The target is a WG repeat-containing protein from Acinetobacter.

Target sequence: MKRTEIFNNFQCPFINGIFLHNGEIFVLDYRNKDNATVDIVRKLNFFDDKVKKADLIDFDYMGQISYADYQIRYGEGSFGGDGVVGLFLKNELVWFLFLENSNPFCKAIIKDHIVFVQSTNGVIFSIPIDNPQLLQVVKNPDFL

Starting nanobody, numbered sequentially along the chain: EVQLVESGGGLVQAGGSLRLSCVASGIIISDHIMAWYRQPPGNERDWVATIYSDIELYADSVKGRFTVSRDNAKNTLYLQMNSLEPEDTATYYCWDQAYVIWGQGTLVTVSS

Structure prediction before any mutation:
């Protein structure tokens, strides 16, 4: 099954990370204790054997927003503790985030080519549209 | 109070160089994702360059001409702009991704 078919069927490999259009995968370590942090721990390619052998998980988009030709669709993984967000350009997936233990993503905005997505536990992630691997937890208490 | 203050903008002829500075106060930026954006007259704000740790990323339009750097002792972000072209004319903004704050901007005008 092609990569795009997996995501179009509302599935993704069970890998905590960001999946780029070019097949790159940035594996993430998300720690939600005291000060939530997210870090890149390794890079994979979609065609690596580890990725091909990974279980597929189901996810659901629960909301969306539009900004010019971009669309952000956000939601949850099938087990209820995970968040998902996909960036689309003219209905084609550009990148997809699966974040284990983030809680579902329930709100999103796009501002100045940055996606801001909020989980149900209140944590906000900033995700540059052009370099989503540089996602970061928002630390500013006044941002909300 | 958390502040980012840009400086170093001005008028320069095509082919020239400028160095922009962004001084942060009220926060330490050494472990933050920091970026430069620019807003050409009458247009949206565009990404220029990002620095995080030892990683530097550049928009294709400035790659090879611009260099982003950071001096942690001075809590300052820099943008070295070489081989400037008229299309580089814009207000340049410093951005701290962790705090989601912008500077007030510094104007760069490149004449032909």
């Amino acid at each position: 099954m092609k990569r795009t078919e997996i995501f179009n069927n509302f599935q993704c490999p069970f890998i905590n990370g960001i999946f780029l259009h070019n097949g790159e995968i940035f594996v993430l370590d998300y720690r939600n204790k005291d000060n939530a942090t997210v870090d890149i721990v390794r890079k994979l390619n979609f065609f690596d054997d580890k990725v091909k052998k990974a279980d597929l998980i189901d996810f659901d988009y629960m909301g969306q927003i539009s900004y010019a030709d971009y669309q952000i669709r956000y939601g949850e993984g099938s087990f209820g503790g995970d968040g998902v967000v996909g960036l689309f350009l003219k209905n084609e997936l550009v990148w997809f985030l699966f974040l284990e233990n983030s809680n579902p993503f329930c709100k999103a905005i796009i501002k100045d080519h940055i996606v801001f997505v909020q989980s149900t536990n209140g944590v906000i992630f900033s995700i540059p549209i052009d370099n989503p691997q540089l996602l970061q937890v928002v630390k500013n208490p006044d941002f909300l | 109070e958390v502040q980012l203050v840009e400086s170093g903008g001005g008028l320069v002829q095509a082919g020239g160089s400028l160095r922009l500075s962004c001084v942060a106060s009220g926060i330490i930026i050494s472990d933050h994702i920091m970026a430069w954006y620019r807003q050409p007259p009458g247009n949206e704000r565009d990404w220029v360059a990002t620095i995080y740790s030892d990683i530097e990323l550049y928009a294709d339009s400035v790659k090879g001409r611009f260099t982003v750097s950071r001096d942690n002792a001075k809590n300052t972000l820099y943008l070295q702009m070489n081989s400037l072209e008229p299309e580089d004319t814009a207000t340049y903004y410093c951005w701290d991704q962790a705090y989601v704050i912008w500077g007030q901007g510094t104007l760069v005008t490149v004449s032909s």

Every structure and every verdict on binding below comes from computation, not from experiment.

The first mutant is Q97K+Y99F, both in the binder's CDR3. Gln97 hydrogen-bonds to the target's Ser126 and to the backbone of Ser126 and Leu134, while Tyr99 lies against the target's Lys139 and Asn140. The pair ranks far lower than the starting design, which remains the parent. No reliable pose emerges. Lysine cannot accept hydrogen bonds as glutamine's amide can, which may matter, but the two swaps are not separated here.

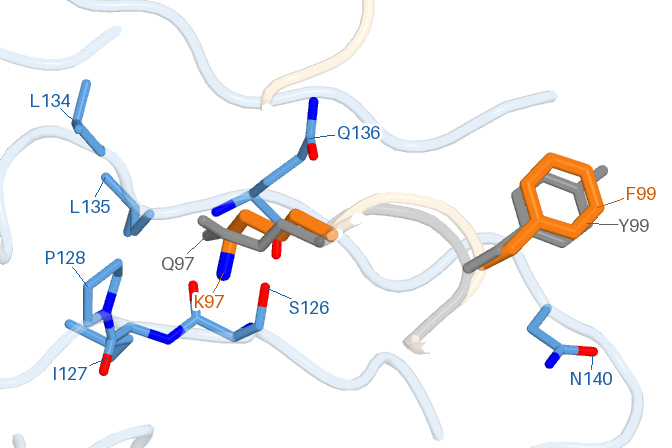
Q97K+Y99F laid onto the parent's pose near the target's Ser126, Leu134 and Asn140, with old side chains gray, new ones orange and target residues blue. Each close-up shows one of several predicted models, with close polar atoms joined by dashes; some don't hold up in repeat predictions, and the text doesn't count them.

M34L+S53R changes a CDR1 and a CDR2 residue, neither in steady contact with the target. The modelled interface improves, and this mutant becomes the parent. Arg53 forms a salt bridge with the target's Asp39, and the backbone of the binder's Ile33 gains a hydrogen bond to the target's Gln136. The charge pair is a plausible cause, although Leu34, still out of contact, could help indirectly.

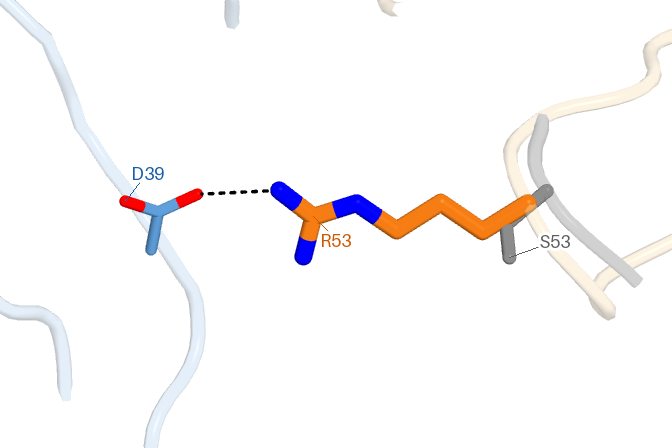
S53R with the target's Asp39.

L57G removes a CDR2 side chain that rests on the target's Asn131 and Leu134. The swap is predicted to be deleterious and is dropped. Gly57 makes no lasting contact, so the likely cost is the lost nonpolar cover over these residues, perhaps along with a more flexible backbone.

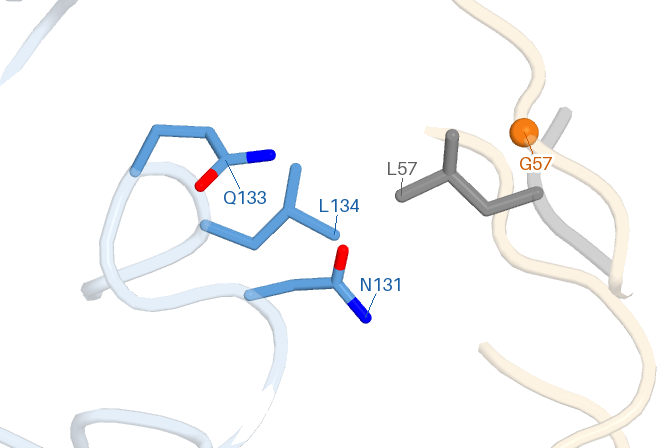
L57G near the target's Asn131, Gln133 and Leu134.

I33H+L57D replaces both Ile33 in CDR1, which touches the target's Leu134 and Gln136, and Leu57, which shares Leu134 with it. The calculation strongly disfavors the mutant. It cannot be placed on the target with confidence. Two polar groups, one charged, would probably be poor partners for an exposed leucine, though either swap might account for the drop.

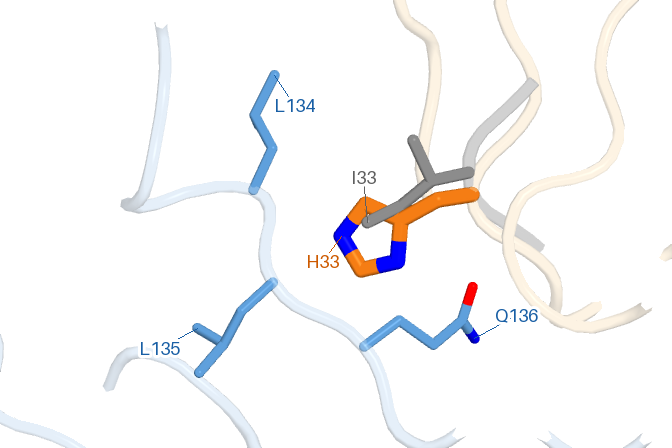
I33H near the target's Leu134, Leu135 and Gln136.

In CDR3, W95E+Y99Q exchanges two aromatic residues for polar ones. Trp95 sits against the target's Ile114, and Tyr99 in this parent lies along the target's Lys139, Asn140 and Pro141. The mutant underperforms badly in silico. Its binding mode is unresolved. Losing both broad rings, and putting a carboxylate beside an isoleucine, would be expected to weaken the packing.

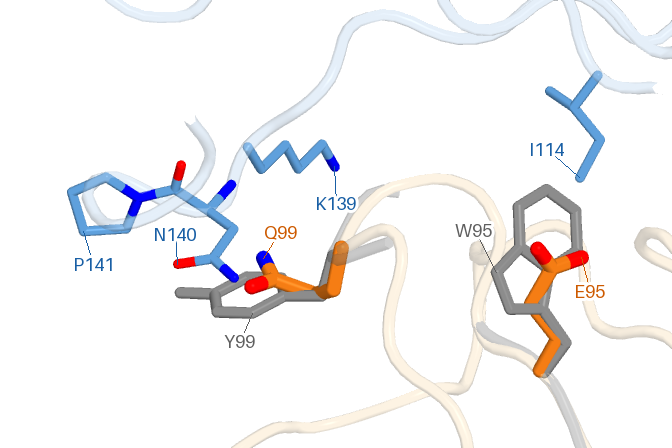
W95E+Y99Q laid onto the parent's pose near the target's Ile114, Lys139, Asn140 and Pro141.

I33F+L57D pairs an aromatic ring at 33 with aspartate at 57, where the parent's isoleucine and leucine flank the target's Leu134. It ranks far below the parent. The model finds no dependable pose, so a hydrophobic residue at 33 does not rescue a design carrying Asp57. The aspartate, the bulky ring or both may be responsible.

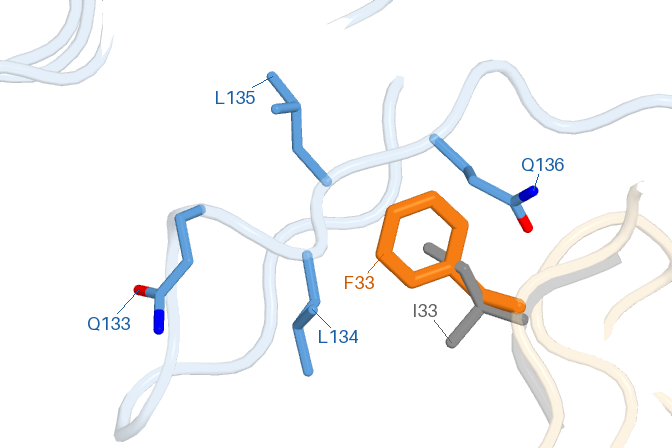
I33F near the target's Gln133, Leu134 and Gln136.

H32D+I33V alters neighbors in CDR1. His32 only grazes the target's Gln136 and Lys139, while Ile33 contacts its Leu134 and Gln136. The pair is predicted to be neutral, and the parent is kept. Asp32 makes a salt bridge with Lys139, and Val33 preserves the isoleucine's contacts, including the backbone hydrogen bond. However, the binder's Ala98 loses its packing against the target's Gln136, as does Tyr99 against Asn140 and Pro141. Gains and losses may cancel.

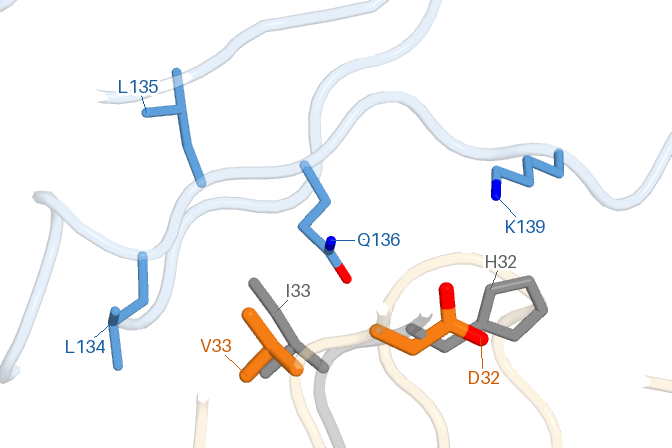
H32D+I33V with the target's Leu134, Gln136 and Lys139.

L57V+V100L shortens the binder residue over the target's Asn131 and Leu134 and lengthens Val100, a CDR3 residue nestled among the target's Phe116, Val138 and Phe143. The modelled interface deteriorates sharply. No trustworthy pose remains. Both swaps keep hydrophobic character, which points to shape: leucine may crowd the pocket, or valine may fall short at 57.

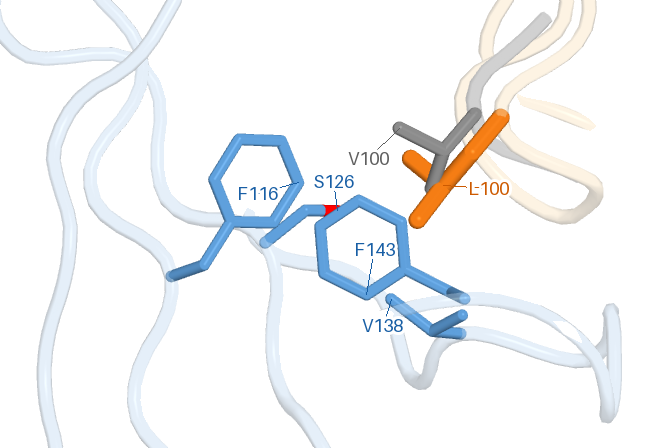
V100L near the target's Phe116, Val138 and Phe143.

Y52K+L57M lies within CDR2. Tyr52 makes only glancing contact with the target's Asp39, Leu134 and Gln136, and Leu57 meets its Asn131 and Leu134. This mutant ranks lower than the parent. The pose is uncertain, leaving no evidence that Lys52 pairs with Asp39. Two flexible chains may define the surface less well than the ring and branched chain they replace.

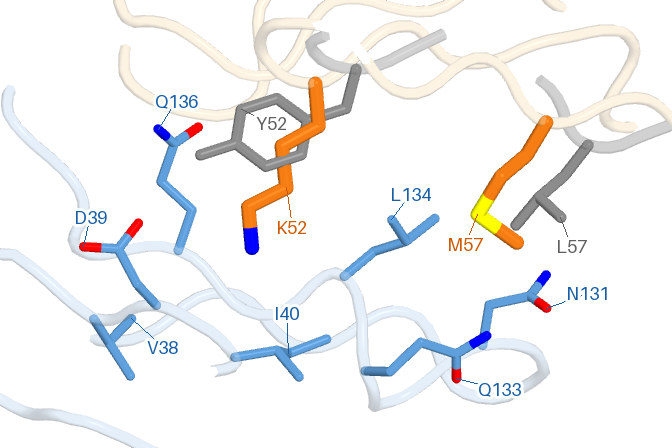
Y52K+L57M near the target's Asp39, Asn131, Leu134 and Gln136.

I33L alone swaps the binder residue touching the target's Leu134 and Gln136 for its isomer. The prediction is strongly deleterious. The model no longer settles on a pose, although size and hydrophobicity are nearly unchanged. Since valine kept the contacts and the histidine and phenylalanine mutants did not hold a pose, the position seems to need branching at the beta carbon.

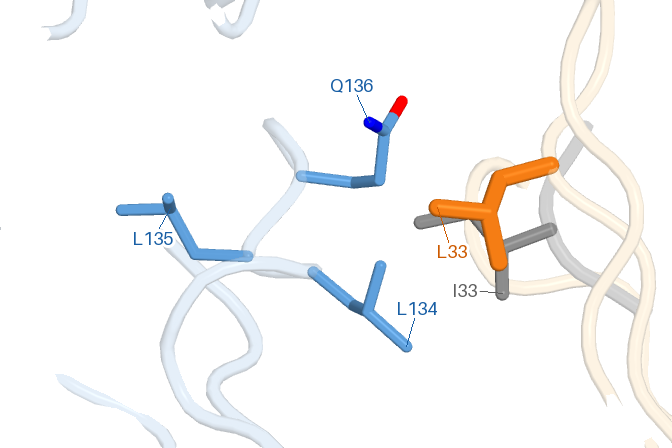
I33L near the target's Leu134, Leu135 and Gln136.

S30E+I55L changes a CDR1 and a CDR2 residue that have no consistent contact with the target. It outperforms the parent by a wide margin in silico and takes its place. Leu55 now reaches the target's Leu134, while Glu30 stays clear. The binder's framework also engages: Tyr37 meets the target's Ile114, Glu44 hydrogen-bonds to its Tyr67, and Arg45 lies against its Asp112. Meanwhile the binder loses the Arg53 salt bridge, the Ile33 backbone hydrogen bond and the packing of Gln97 against the target's Ser126. The nanobody appears to shift into a broader fit, for which neither swap can be credited alone.

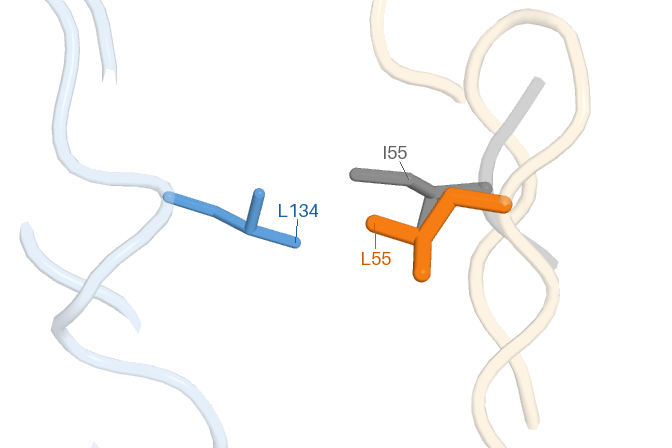
I55L with the target's Leu134.

L55V+A98Y shortens Leu55, the binder's new contact with the target's Leu134, and enlarges Ala98, which touches the target's Lys139 and shares a backbone hydrogen bond with it. The pair is heavily disfavored by the calculation. No convincing complex forms. A tyrosine may not fit where the two backbones run so close, and valine, beta-branched like the earlier isoleucine, may miss Leu134.

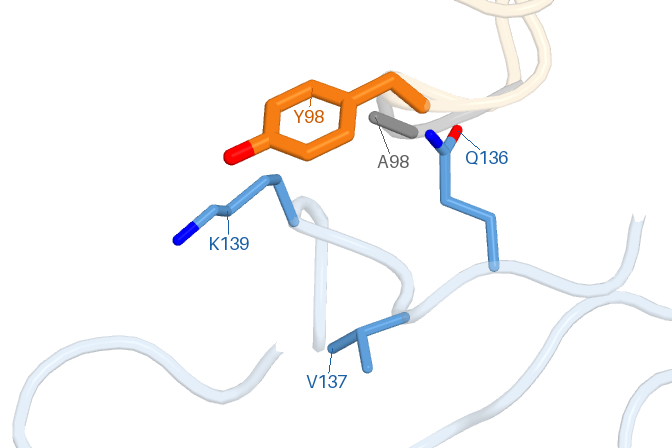
A98Y near the target's Gln136, Val137 and Lys139.

Q97F puts a ring in place of the CDR3 glutamine that hydrogen-bonds to the target's Ser126 and Leu134 and touches its Pro128 and Gln136. The mutant ranks far lower. Its placement is unreliable, and here one swap is enough. Together with the lysine mutant, this suggests that the site wants an amide able both to donate and to accept hydrogen bonds.

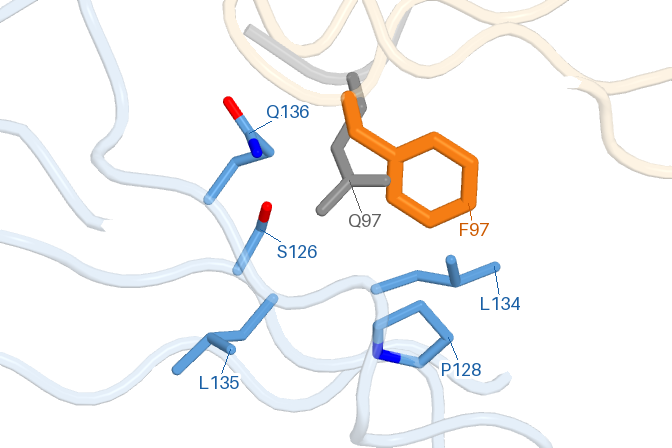
Q97F near the target's Ser126, Pro128, Leu134 and Gln136.

Next is L57K+Y99F. In the current parent, Leu57 touches only the target's Asn131, and Tyr99 rests on the target's Lys139 with a backbone hydrogen bond to Asn140. The modelled interface deteriorates greatly. Locally it looks sound: Lys57 hydrogen-bonds to Asn131 and reaches Leu134, and Phe99 keeps the tyrosine's contacts. The binder's Asp31 and Ile33 even gain backbone hydrogen bonds to the target's Gln136, and its Thr50 meets Leu134. But the framework contacts of Tyr37, Glu44 and Arg45 disappear, and that loss probably outweighs the gains.

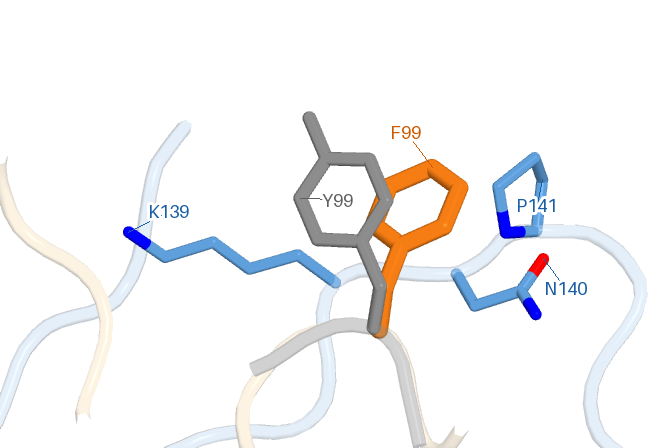
Y99F with the target's Lys139, Asn140 and Pro141.

I29V trims a methyl group from a CDR1 residue with no stable target contact. The calculation favors it, and it becomes the parent. Val29 is also out of contact, so the interface does not explain the gain. An effect on the loop's shape is possible.

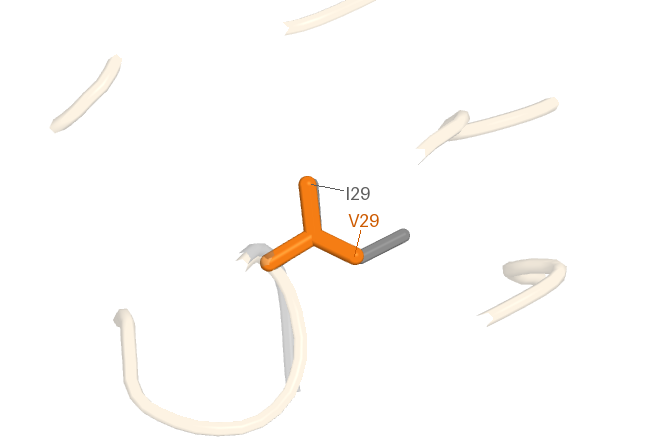
I29V, with no target residue near enough to be drawn.

L57Y enlarges the CDR2 residue that touches the target's Asn131. It underperforms severely in silico and is discarded. Tyr57 reaches both Asn131 and Leu134, but the binder's Leu55 loses its hold on Leu134. The ring may displace a better-fitting neighbor.

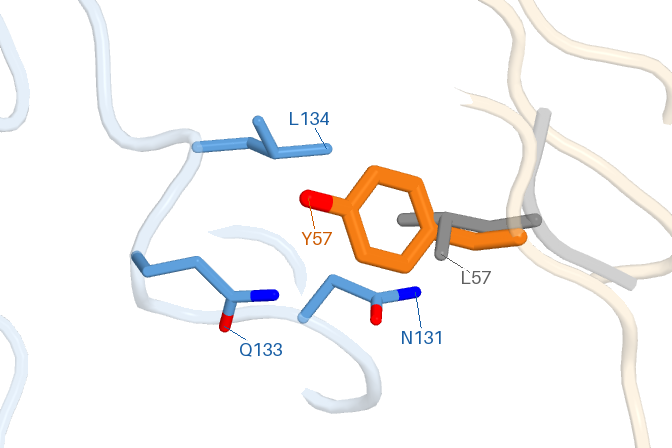
L57Y with the target's Asn131, Gln133 and Leu134.

The best design overall carries I29V+S30E+M34L+S53R+I55L. It ranks far higher than the start, and its interface is predicted with confidence.

Final sequence: EVQLVESGGGLVQAGGSLRLSCVASGIIVEDHILAWYRQPPGNERDWVATIYRDLELYADSVKGRFTVSRDNAKNTLYLQMNSLEPEDTATYYCWDQAYVIWGQGTLVTVSS

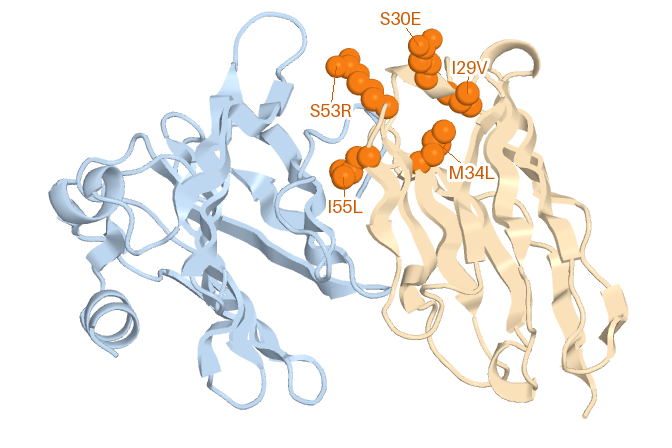
The whole final complex, with the target pale blue, the binder pale orange and the side chains that differ from the start as orange spheres.

Against this target, the predictions favor keeping CDR3 intact. Gln97 supplies an amide for the target's Ser126 and the nearby backbone, and a small Ala98 lies backbone to backbone with the target's Lys139. Val100 fits among the target's Phe116, Val138 and Phe143, while the aromatic Trp95 and Tyr99 cover its Ile114 and Lys139. Of these positions, only 97 was changed alone, so the case for the others is less direct.

Around the target's Leu134 and Asn131, the calculations prefer aliphatic side chains of particular shapes: a beta-branched residue at binder position 33 and leucines at 55 and 57. They also favor designs that engage the framework. In the final model, the binder's Tyr37 and Trp102 meet the target's Ile114, Glu44 hydrogen-bonds to Tyr67, Arg45 forms a salt bridge with Asp112, Asp46 hydrogen-bonds to His113, and Trp47 rests on Asp130 and Asn131.

The predictions argue against losing the amide at 97, putting leucine at 33, or replacing Leu57, since every mutant that did so ranked lower. An added salt bridge or hydrogen bond is no guarantee of better predicted binding, especially when it costs packing elsewhere.